# Antibody substitutions against FixW

The target is the nitrogen fixation protein FixW from Rhizobium.

Target sequence: MTSSLNLGSPAPSIKVQNWLRGEPLSHFQLGKIYIVEFFSTTCGYCGPELSDLAKLHEKFSDTGVEFIGIAASEKAATADDARARVDASITKSLPNTNIRMGFDHSGEMDEDWLKASLSFHVPKTFVVDGDGSIAFIGDLLMIEDVLPKVIDGSWRASAEAKNAEEERIAEGETYAAQIVS

Starting antibody Fv, with heavy (HC) and light (LC) chains each numbered sequentially: VH: EVQLLESGGGLVQPGGSLRLSCAASGFTFSDYALSWVRQAPGKGLEWVSSILDKGDKTYYADSVKGRFTISRDNSKNTLYLQMNSLRAEDTAVYYCARLSNPLSPLHSALDVWGQGTTVTVSS VL: QAVLTQPASLSASPGASASLTCTLRSGLDVDGDFIYWYQQKPGSPPQYLLRYLSDFVKQQGSGVPSRFSGSKDASANAGILLISGLQSEDEADYYCMIWYDYGAVFGGGTKLTVL

A model of the two together, with the target as the first chain:
Amino acid sequence: MTSSLNLGSPAPSIKVQNWLRGEPLSHFQLGKIYIVEFFSTTCGYCGPELSDLAKLHEKFSDTGVEFIGIAASEKAATADDARARVDASITKSLPNTNIRMGFDHSGEMDEDWLKASLSFHVPKTFVVDGDGSIAFIGDLLMIEDVLPKVIDGSWRASAEAKNAEEERIAEGETYAAQIVS
Amino acid sequence: EVQLLESGGGLVQPGGSLRLSCAASGFTFSDYALSWVRQAPGKGLEWVSSILDKGDKTYYADSVKGRFTISRDNSKNTLYLQMNSLRAEDTAVYYCARLSNPLSPLHSALDVWGQGTTVTVSS
Amino acid sequence: QAVLTQPASLSASPGASASLTCTLRSGLDVDGDFIYWYQQKPGSPPQYLLRYLSDFVKQQGSGVPSRFSGSKDASANAGILLISGLQSEDEADYYCMIWYDYGAVFGGGTKLTVL
Repeated sequence: MTSSLNLGSPAPSIKVQNWLRGEPLSHFQLGKIYIVEFFSTTCGYCGPELSDLAKLHEKFSDTGVEFIGIAASEKAATADDARARVDASITKSLPNTNIRMGFDHSGEMDEDWLKASLSFHVPKTFVVDGDGSIAFIGDLLMIEDVLPKVIDGSWRASAEAKNAEEERIAEGETYAAQIVS
Repeated sequence: EVQLLESGGGLVQPGGSLRLSCAASGFTFSDYALSWVRQAPGKGLEWVSSILDKGDKTYYADSVKGRFTISRDNSKNTLYLQMNSLRAEDTAVYYCARLSNPLSPLHSALDVWGQGTTVTVSS
Repeated sequence: QAVLTQPASLSASPGASASLTCTLRSGLDVDGDFIYWYQQKPGSPPQYLLRYLSDFVKQQGSGVPSRFSGSKDASANAGILLISGLQSEDEADYYCMIWYDYGAVFGGGTKLTVL
């Protein structure tokens, strides 16, 4: 199993059928930077990270950067039950948010973004650069440092970006080897 | 060899202050988040505070918020804990610990621990 | 109300196995969290043993023998540390941990006695 979604890759399509908050999005606009945050209702630290997503959205409001939350990896007896739990979690963590919030009912976002990048657990943050390519895959806590550098164009050529990408891939390959064996 | 060594513990009266240090060696200190974890006599482990690799974000347990300040000096490979308004319940062995993943600083193991330094808050 | 609950003590014979549980409180789901395990011998600092999310997403600490392993019991909402082939040096306190609300949360610890 190899990573097919890496730094510099074209971002996959947004394949979300269930938008719970904000205006639906189906494709990335050239010239816009997007933060795509994957979460689940079962992870114990995803709630505080959703609150931080909102704080980052406010902090970068004058930059034109767009923010998207995607619920993935939900466990429930039915899709309706999973959607209801996601809706309740968003209401609790982000009351009155206008951030785009989607639910990956089909599992296509999980396949095209998480599995494709060897990201075997949530939460996970992706940055889509203005040219539609992936600029960062990692932890939301890094975004306050990374995002200004993506905006000014200095991130992708940096030693920091190269080192972060190498370490992410190595960790993902370790877990992928456990799956195969 | 990766090592962490705490110092600065001692006996202090309630309401007093104390500053702990943690000297790091054998790894690139500026790449790693760090934490303080304490253990009261005969009790379990309690997380106290964490600081990210650049020192720009800090986190505290509710029991110490507003009284303790975590900081780091990456040029000296040293982590600090400033403890003010000390209480009897702050009596513990204080450990510094390294978070194992530089790129997921609050989602990784505490993989290297120091020997601890003892703080006693007593009249 | 504690986020993580561990039994205070457990005894087992040399050569047997011990199963140490770490139960998450109601409202949390063990399946979504890495469960971290630490060993502490008297007079020594804790030592990282392993973390477990699933059979395919897990990590053994450096130098930790393979007789230490993790699992989960989803019906009990619990993480499990299994120690097989118990040796006298396995007598220690064992702590579980999760990341929760931007901080680490430890269980109360289990004292394992090997008799």

All structures and binding effects here are computed rather than measured, and they may be mistaken.

## Step 1

Q: LC Phe56 rests against target Ile179 and makes a backbone hydrogen bond to Gln178, while LC Trp99 lies against target Tyr45. Is LC F56Y/W99N deleterious to binding?

A: No, it is predicted to be neutral, and the starting design remains the parent sequence. LC Tyr56 keeps the phenylalanine's contacts, and LC Asn99 still meets target Tyr45, which may be why little changes.

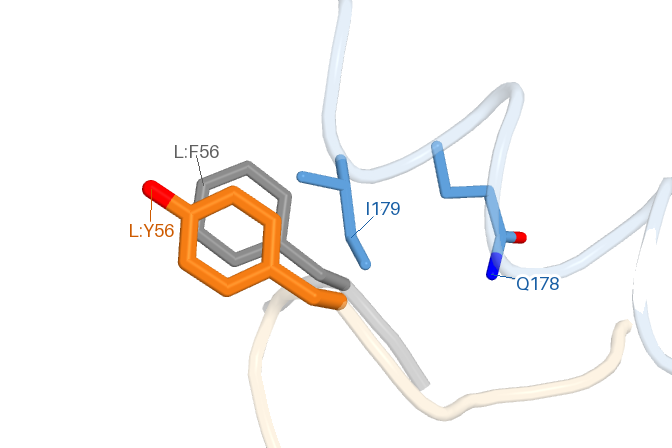
LC F56Y near target Gln178 and Ile179, with the old side chain in gray, the new one in orange and target residues in blue. The close-ups each come from a single predicted structure, whose polar contacts are dashed; the text goes by what most predictions agree on, which may be fewer bonds.

## Step 2

Q: LC Asp33 hydrogen-bonds to the backbone of target Gly44, and LC Asp101 grazes target Gly44 and Pro48. Is LC D33N/D101E an improvement over the parent sequence?

A: Yes, it is a predicted improvement and becomes the parent sequence. LC Asn33 bonds to the target backbone at Thr42 as well as Gly44. LC Glu101 makes a backbone-to-backbone hydrogen bond with target Gly44 and leans on Pro48. Elsewhere, HC Lys54 moves its salt bridge from target Glu160 to Asp145.

Unlike a carboxylate, an amide can donate hydrogen bonds as well as accept them, which may suit this loop's backbone. Neither substitution can be credited alone, however.

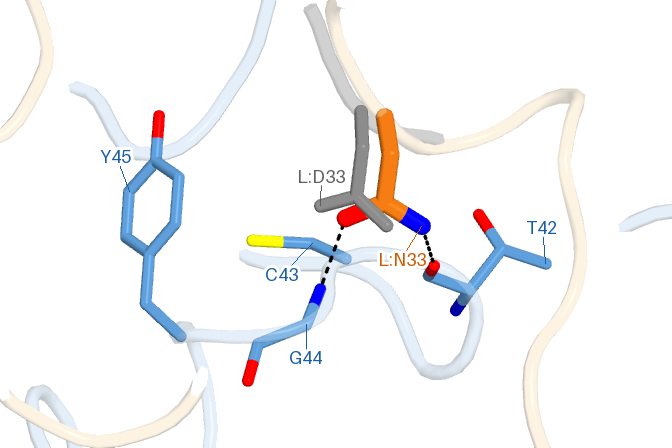
LC D33N with target Thr42, Cys43, Gly44 and Tyr45.

## Step 3

Q: The framework residue LC Arg51 forms a salt bridge with target Glu171 and a hydrogen bond to Tyr175. Weaker or stronger: the binder with LC R51K?

A: Neither, by prediction, so the parent sequence stands. LC Lys51 reproduces both interactions, suggesting that either positive side chain serves beside this target helix.

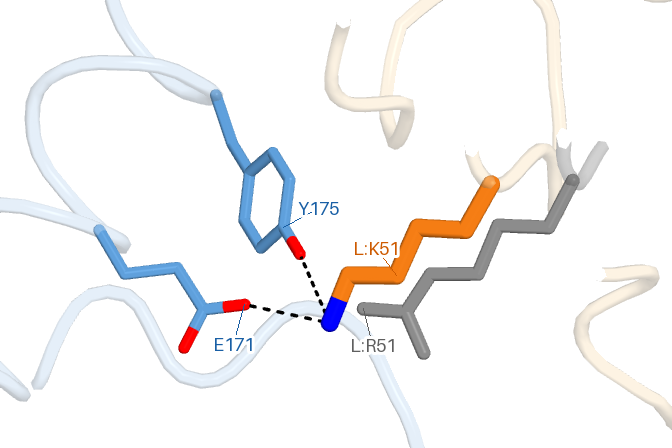
LC R51K with target Glu171 and Tyr175.

## Step 4

Q: HC Ser104 only brushes target Asp139, and LC Trp99 lies against target Tyr45. Is HC S104R/LC W99M an improvement or a regression in binding?

A: A large predicted regression, and it is discarded. LC Met99 keeps the contact with target Tyr45. HC Arg104 hydrogen-bonds to target His121 but brings its positive charge close to target Lys124. Repulsion and added bulk are plausible causes, though the methionine could also contribute.

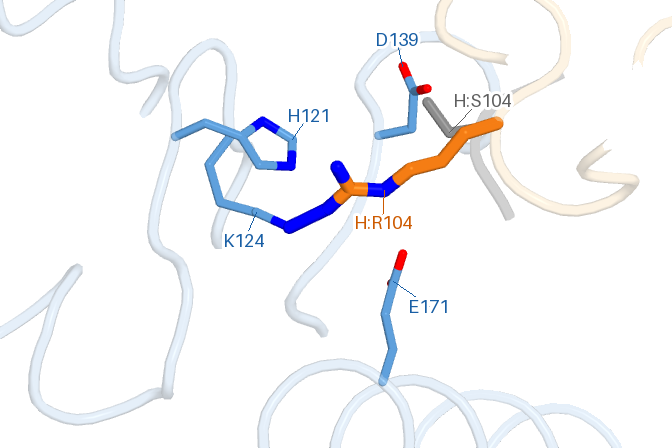
HC S104R with target His121, Lys124, Asp139 and Glu171.

## Step 5

Q: LC Asp29 touches target Thr42, and LC Phe34 sits against target His121. Should I worry about what LC D29Y/F34S does to binding?

A: Yes, binding is predicted to worsen, so the parent sequence stays. LC Tyr29 still touches target Thr42, but LC Ser34 has no lasting contact with the target. Removing the ring beside target His121 may outweigh the contacts that HC Leu103 and Leu106 gain elsewhere, although the two substitutions are not tested separately.

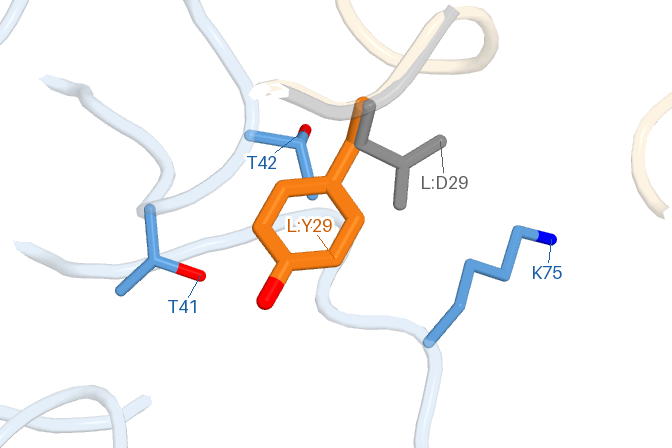
LC D29Y with target Thr41, Thr42 and Lys75.

## Step 6

Q: LC Tyr102 rests on target Pro48. Does LC Y102R weaken or strengthen the association with the target?

A: It strengthens the modelled association and is carried forward. LC Arg102 keeps the contact with target Pro48 and adds a salt bridge to Asp52 on the same helix. Target Lys55 places a like charge nearby, but the attraction to the aspartate apparently prevails.

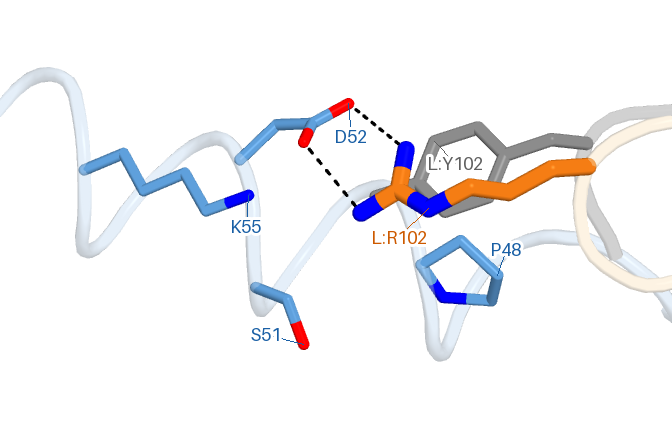
LC Y102R with target Pro48, Ser51, Asp52 and Lys55.

## Step 7

Q: HC Leu52 contacts target Leu141, while LC Arg51 pairs with target Glu171 and hydrogen-bonds to Tyr175. Is HC L52I/LC R51Y deleterious to binding?

A: No, it is predicted to be advantageous, and both substitutions join the parent sequence. HC Ile52 makes no persistent target contact, and LC Tyr51 keeps the bond to target Tyr175 while giving up the salt bridge.

These local losses do not explain the gain. Neighboring changes may matter: HC Leu103 shifts from target Arg168 to Glu171, LC Leu53 meets target His121, and LC Phe56 regains its backbone bond to target Gln178.

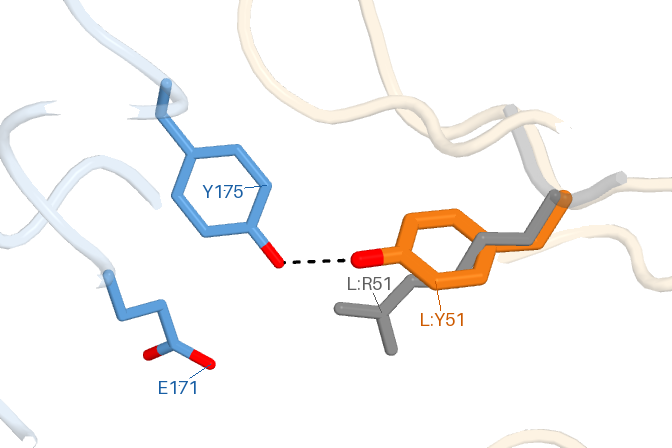
LC R51Y with target Glu171 and Tyr175.

## Step 8

Q: LC Asn33 bonds to the target backbone at Thr42 and Gly44. LC Lys58 lies against target Gln178 and makes a backbone hydrogen bond to it. Is LC N33L/K58Y an improvement over the parent sequence?

A: No, it is a predicted setback and is dropped. LC Tyr58 preserves the contacts with target Gln178, whereas LC Leu33 merely skims target Thr42 and Gly44. A leucine side chain cannot form hydrogen bonds, so their loss is the likelier cause.

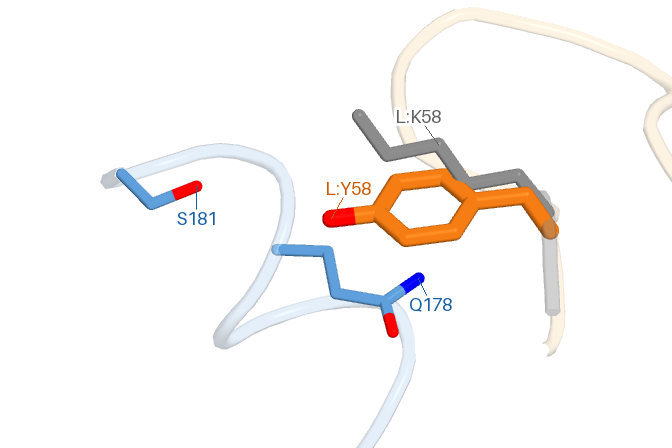
LC K58Y with target Gln178 and Ser181.

## Step 9

Q: HC Tyr59 makes only glancing contact with target Leu141. Weaker or stronger: the binder with HC Y59N?

A: Weaker, by prediction, so the tyrosine stays. HC Asn59 has no stable target contact, and contacts shift along the third HC binding loop. HC Leu103, Pro105 and Leu106 lose their packing against target Glu171, Asp139 and Leu141, respectively, while HC Ser104 and His107 gain hydrogen bonds. The tyrosine may therefore help indirectly, by supporting that loop's position.

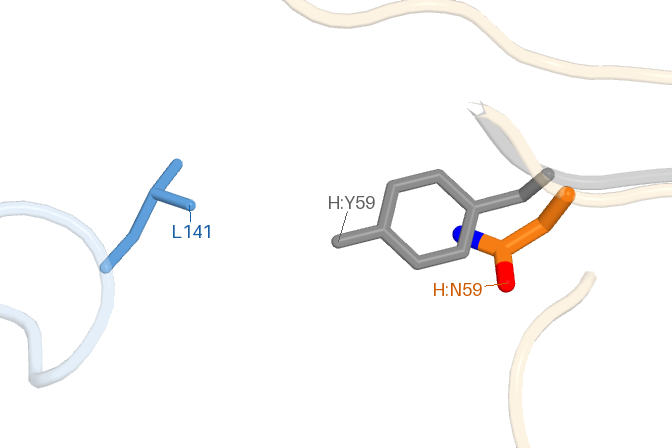
HC Y59N with target Leu141.

## Step 10

Q: HC Leu103 lies along target Glu167 and Glu171, and HC Pro105 sits against target Asp139 and Leu141. Is HC L103Y/P105K an improvement or a regression over the parent sequence?

A: A regression in computed binding, and it is not kept. HC Tyr103 retains the leucine's contacts and adds target Ala170. HC Lys105 makes a backbone hydrogen bond to target Asp139 and touches Leu141 and Met142.

However, HC Leu106 comes away from target Leu141, and LC Asp31 loses its salt bridge with target Lys75. Removing a rigid proline, adding a bulky ring, or both may unsettle the fit.

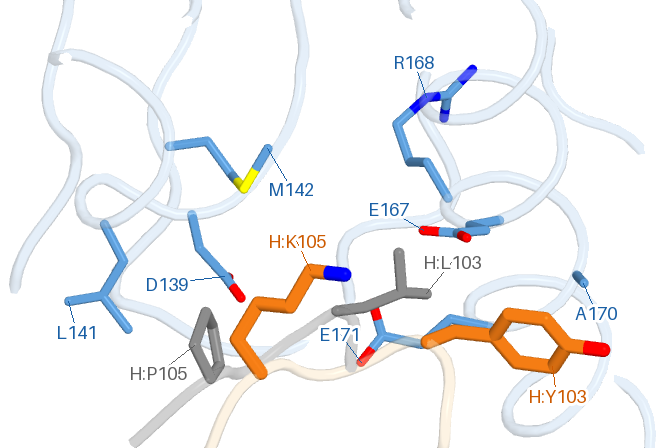
HC L103Y/P105K with target Asp139, Leu141, Met142, Glu167, Arg168, Ala170 and Glu171.

## Step 11

Q: HC His107 rests against target Tyr45, and LC Gly32 scarcely reaches target Thr42 and Cys43. Should I worry about what HC H107F/LC G32L does to binding?

A: Yes, binding is predicted to worsen sharply, and the parent sequence is retained. HC Phe107 still meets target Tyr45, and LC Leu32 now presses against target Thr42 and Cys43. HC Leu103 loses contact with target Glu171, as does HC Pro105 with target Asp139.

The contacts do not account for so large a drop. Glycine's backbone freedom or histidine's polarity may be important.

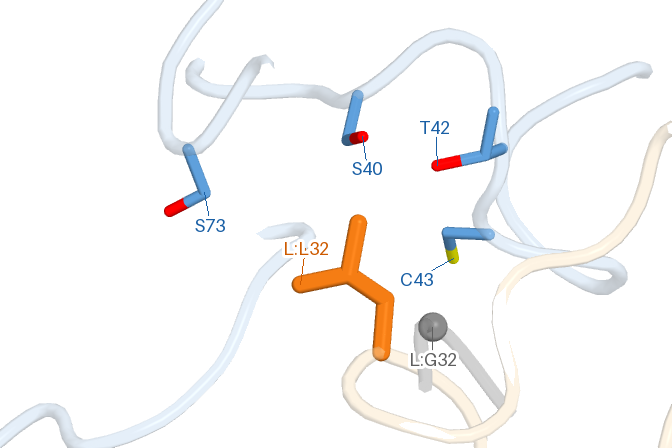
LC G32L with target Ser40, Thr42, Cys43 and Ser73.

## Step 12

Q: LC Asn33 hydrogen-bonds to the backbone of target Thr42 and Gly44. Does LC N33L alone weaken or strengthen the association?

A: It greatly weakens the predicted association, so the asparagine stays. LC Leu33 touches target Gly44, but the hydrogen bonds are gone, suggesting that nonpolar contact cannot replace them. The drop exceeds that in step 8, so LC K58Y may have softened the loss there.

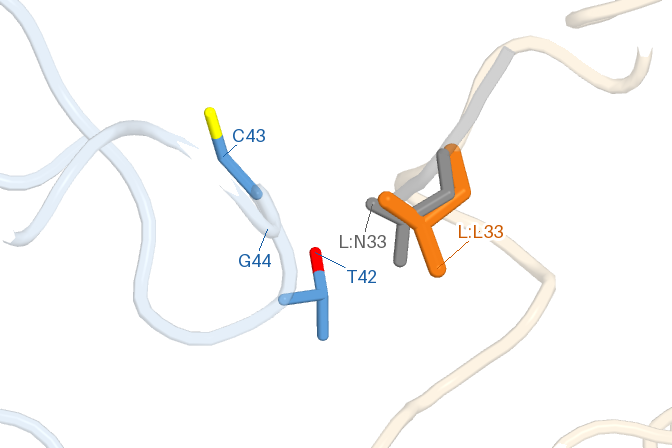
LC N33L with target Thr42, Cys43 and Gly44.

## Step 13

Q: LC Tyr100 lies against target Gly44. Is LC Y100Q deleterious to binding?

A: Yes, it is predicted to be deleterious and is set aside. LC Gln100 hardly reaches target Gly44. Glycine leaves its backbone exposed, and a flat ring probably covers it better than a flexible polar chain does.

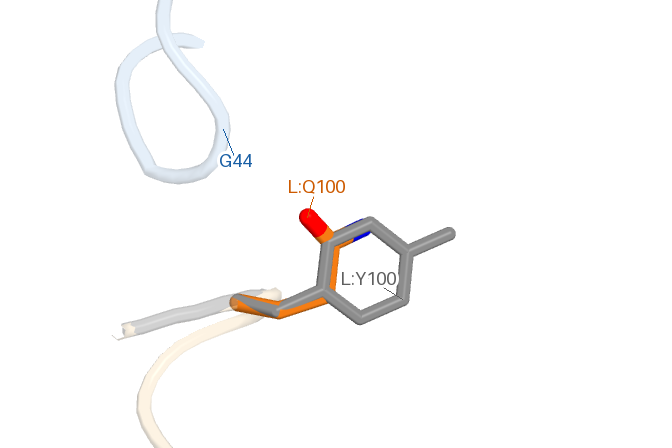
LC Y100Q with target Gly44.

## Step 14

Q: HC Lys54 forms a salt bridge with target Asp145, and LC Asn33 bonds to the target backbone at Thr42 and Gly44. Is HC K54R/LC N33D an improvement over the parent sequence?

A: No, predicted binding declines, and neither substitution is kept. HC Arg54 maintains the salt bridge. LC Asp33 bonds to target Gly44 but not Thr42, and LC Tyr100 loses its packing against target Gly44. This fits a preference for a hydrogen-bond donor at LC position 33, though an effect of the arginine cannot be excluded.

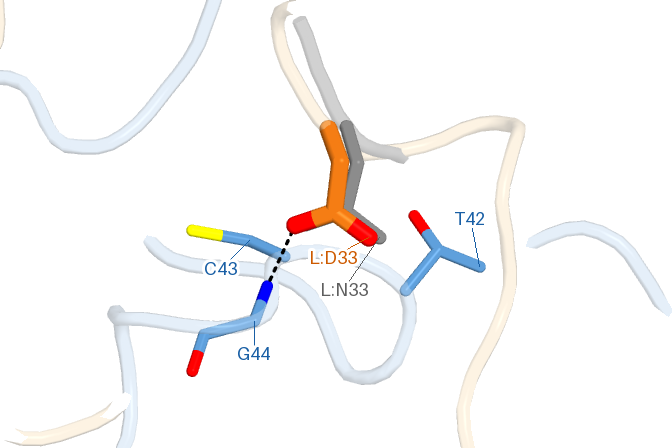
LC N33D with target Thr42, Cys43 and Gly44.

## The resulting design

The best design comes from step 7. It carries HC L52I and LC D33N/R51Y/D101E/Y102R, and it is predicted to bind far better than the start, with a confidently modelled interface.

Final sequence: VH: EVQLLESGGGLVQPGGSLRLSCAASGFTFSDYALSWVRQAPGKGLEWVSSIIDKGDKTYYADSVKGRFTISRDNSKNTLYLQMNSLRAEDTAVYYCARLSNPLSPLHSALDVWGQGTTVTVSS VL: QAVLTQPASLSASPGASASLTCTLRSGLDVDGNFIYWYQQKPGSPPQYLLYYLSDFVKQQGSGVPSRFSGSKDASANAGILLISGLQSEDEADYYCMIWYERGAVFGGGTKLTVL

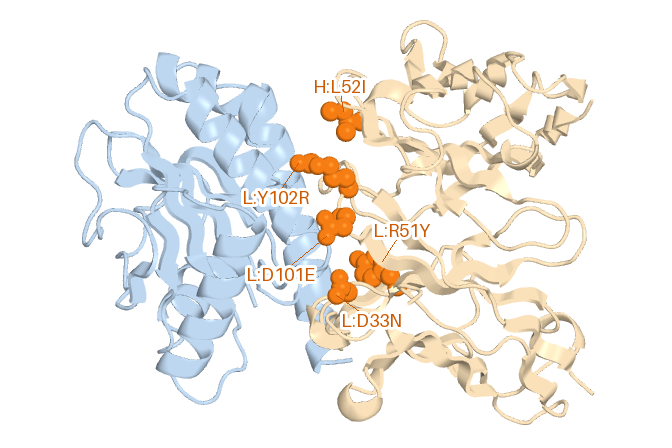
The whole final complex, with the target in pale blue, the binder in pale orange and side chains that differ from the start as orange spheres.

## What FixW wants from a binder

At the target loop from Thr42 to Tyr45, the predictions favor a hydrogen-bonding amide at LC position 33 and an aromatic ring at LC position 100, with LC Glu101 bonding through its backbone. They also favor LC Arg102 opposite target Asp52. Other charge pairs in the best model join HC Lys54, HC Lys57 and LC Asp31 to target Asp145, Glu144 and Lys75, respectively.

The favored packing comes from aromatic and nonpolar side chains. LC Phe34, Leu53, Phe56 and Val57 cover the patch around target Phe120 and His121, HC Pro105 and Leu106 meet target Leu141, and HC Leu103 lies along target Glu167 and Glu171. Every residue tried at LC position 51 hydrogen-bonds to target Tyr175, and a positive charge there appears dispensable.

The predictions argue against leucine at LC position 33 and against trading HC Tyr59 or LC Tyr100 for an amide. More tentatively, since these changes come in pairs, they disfavor positive charge at HC position 104 near target Lys124, bulk at LC position 32, and the loss of LC Phe34, HC Pro105 or HC His107.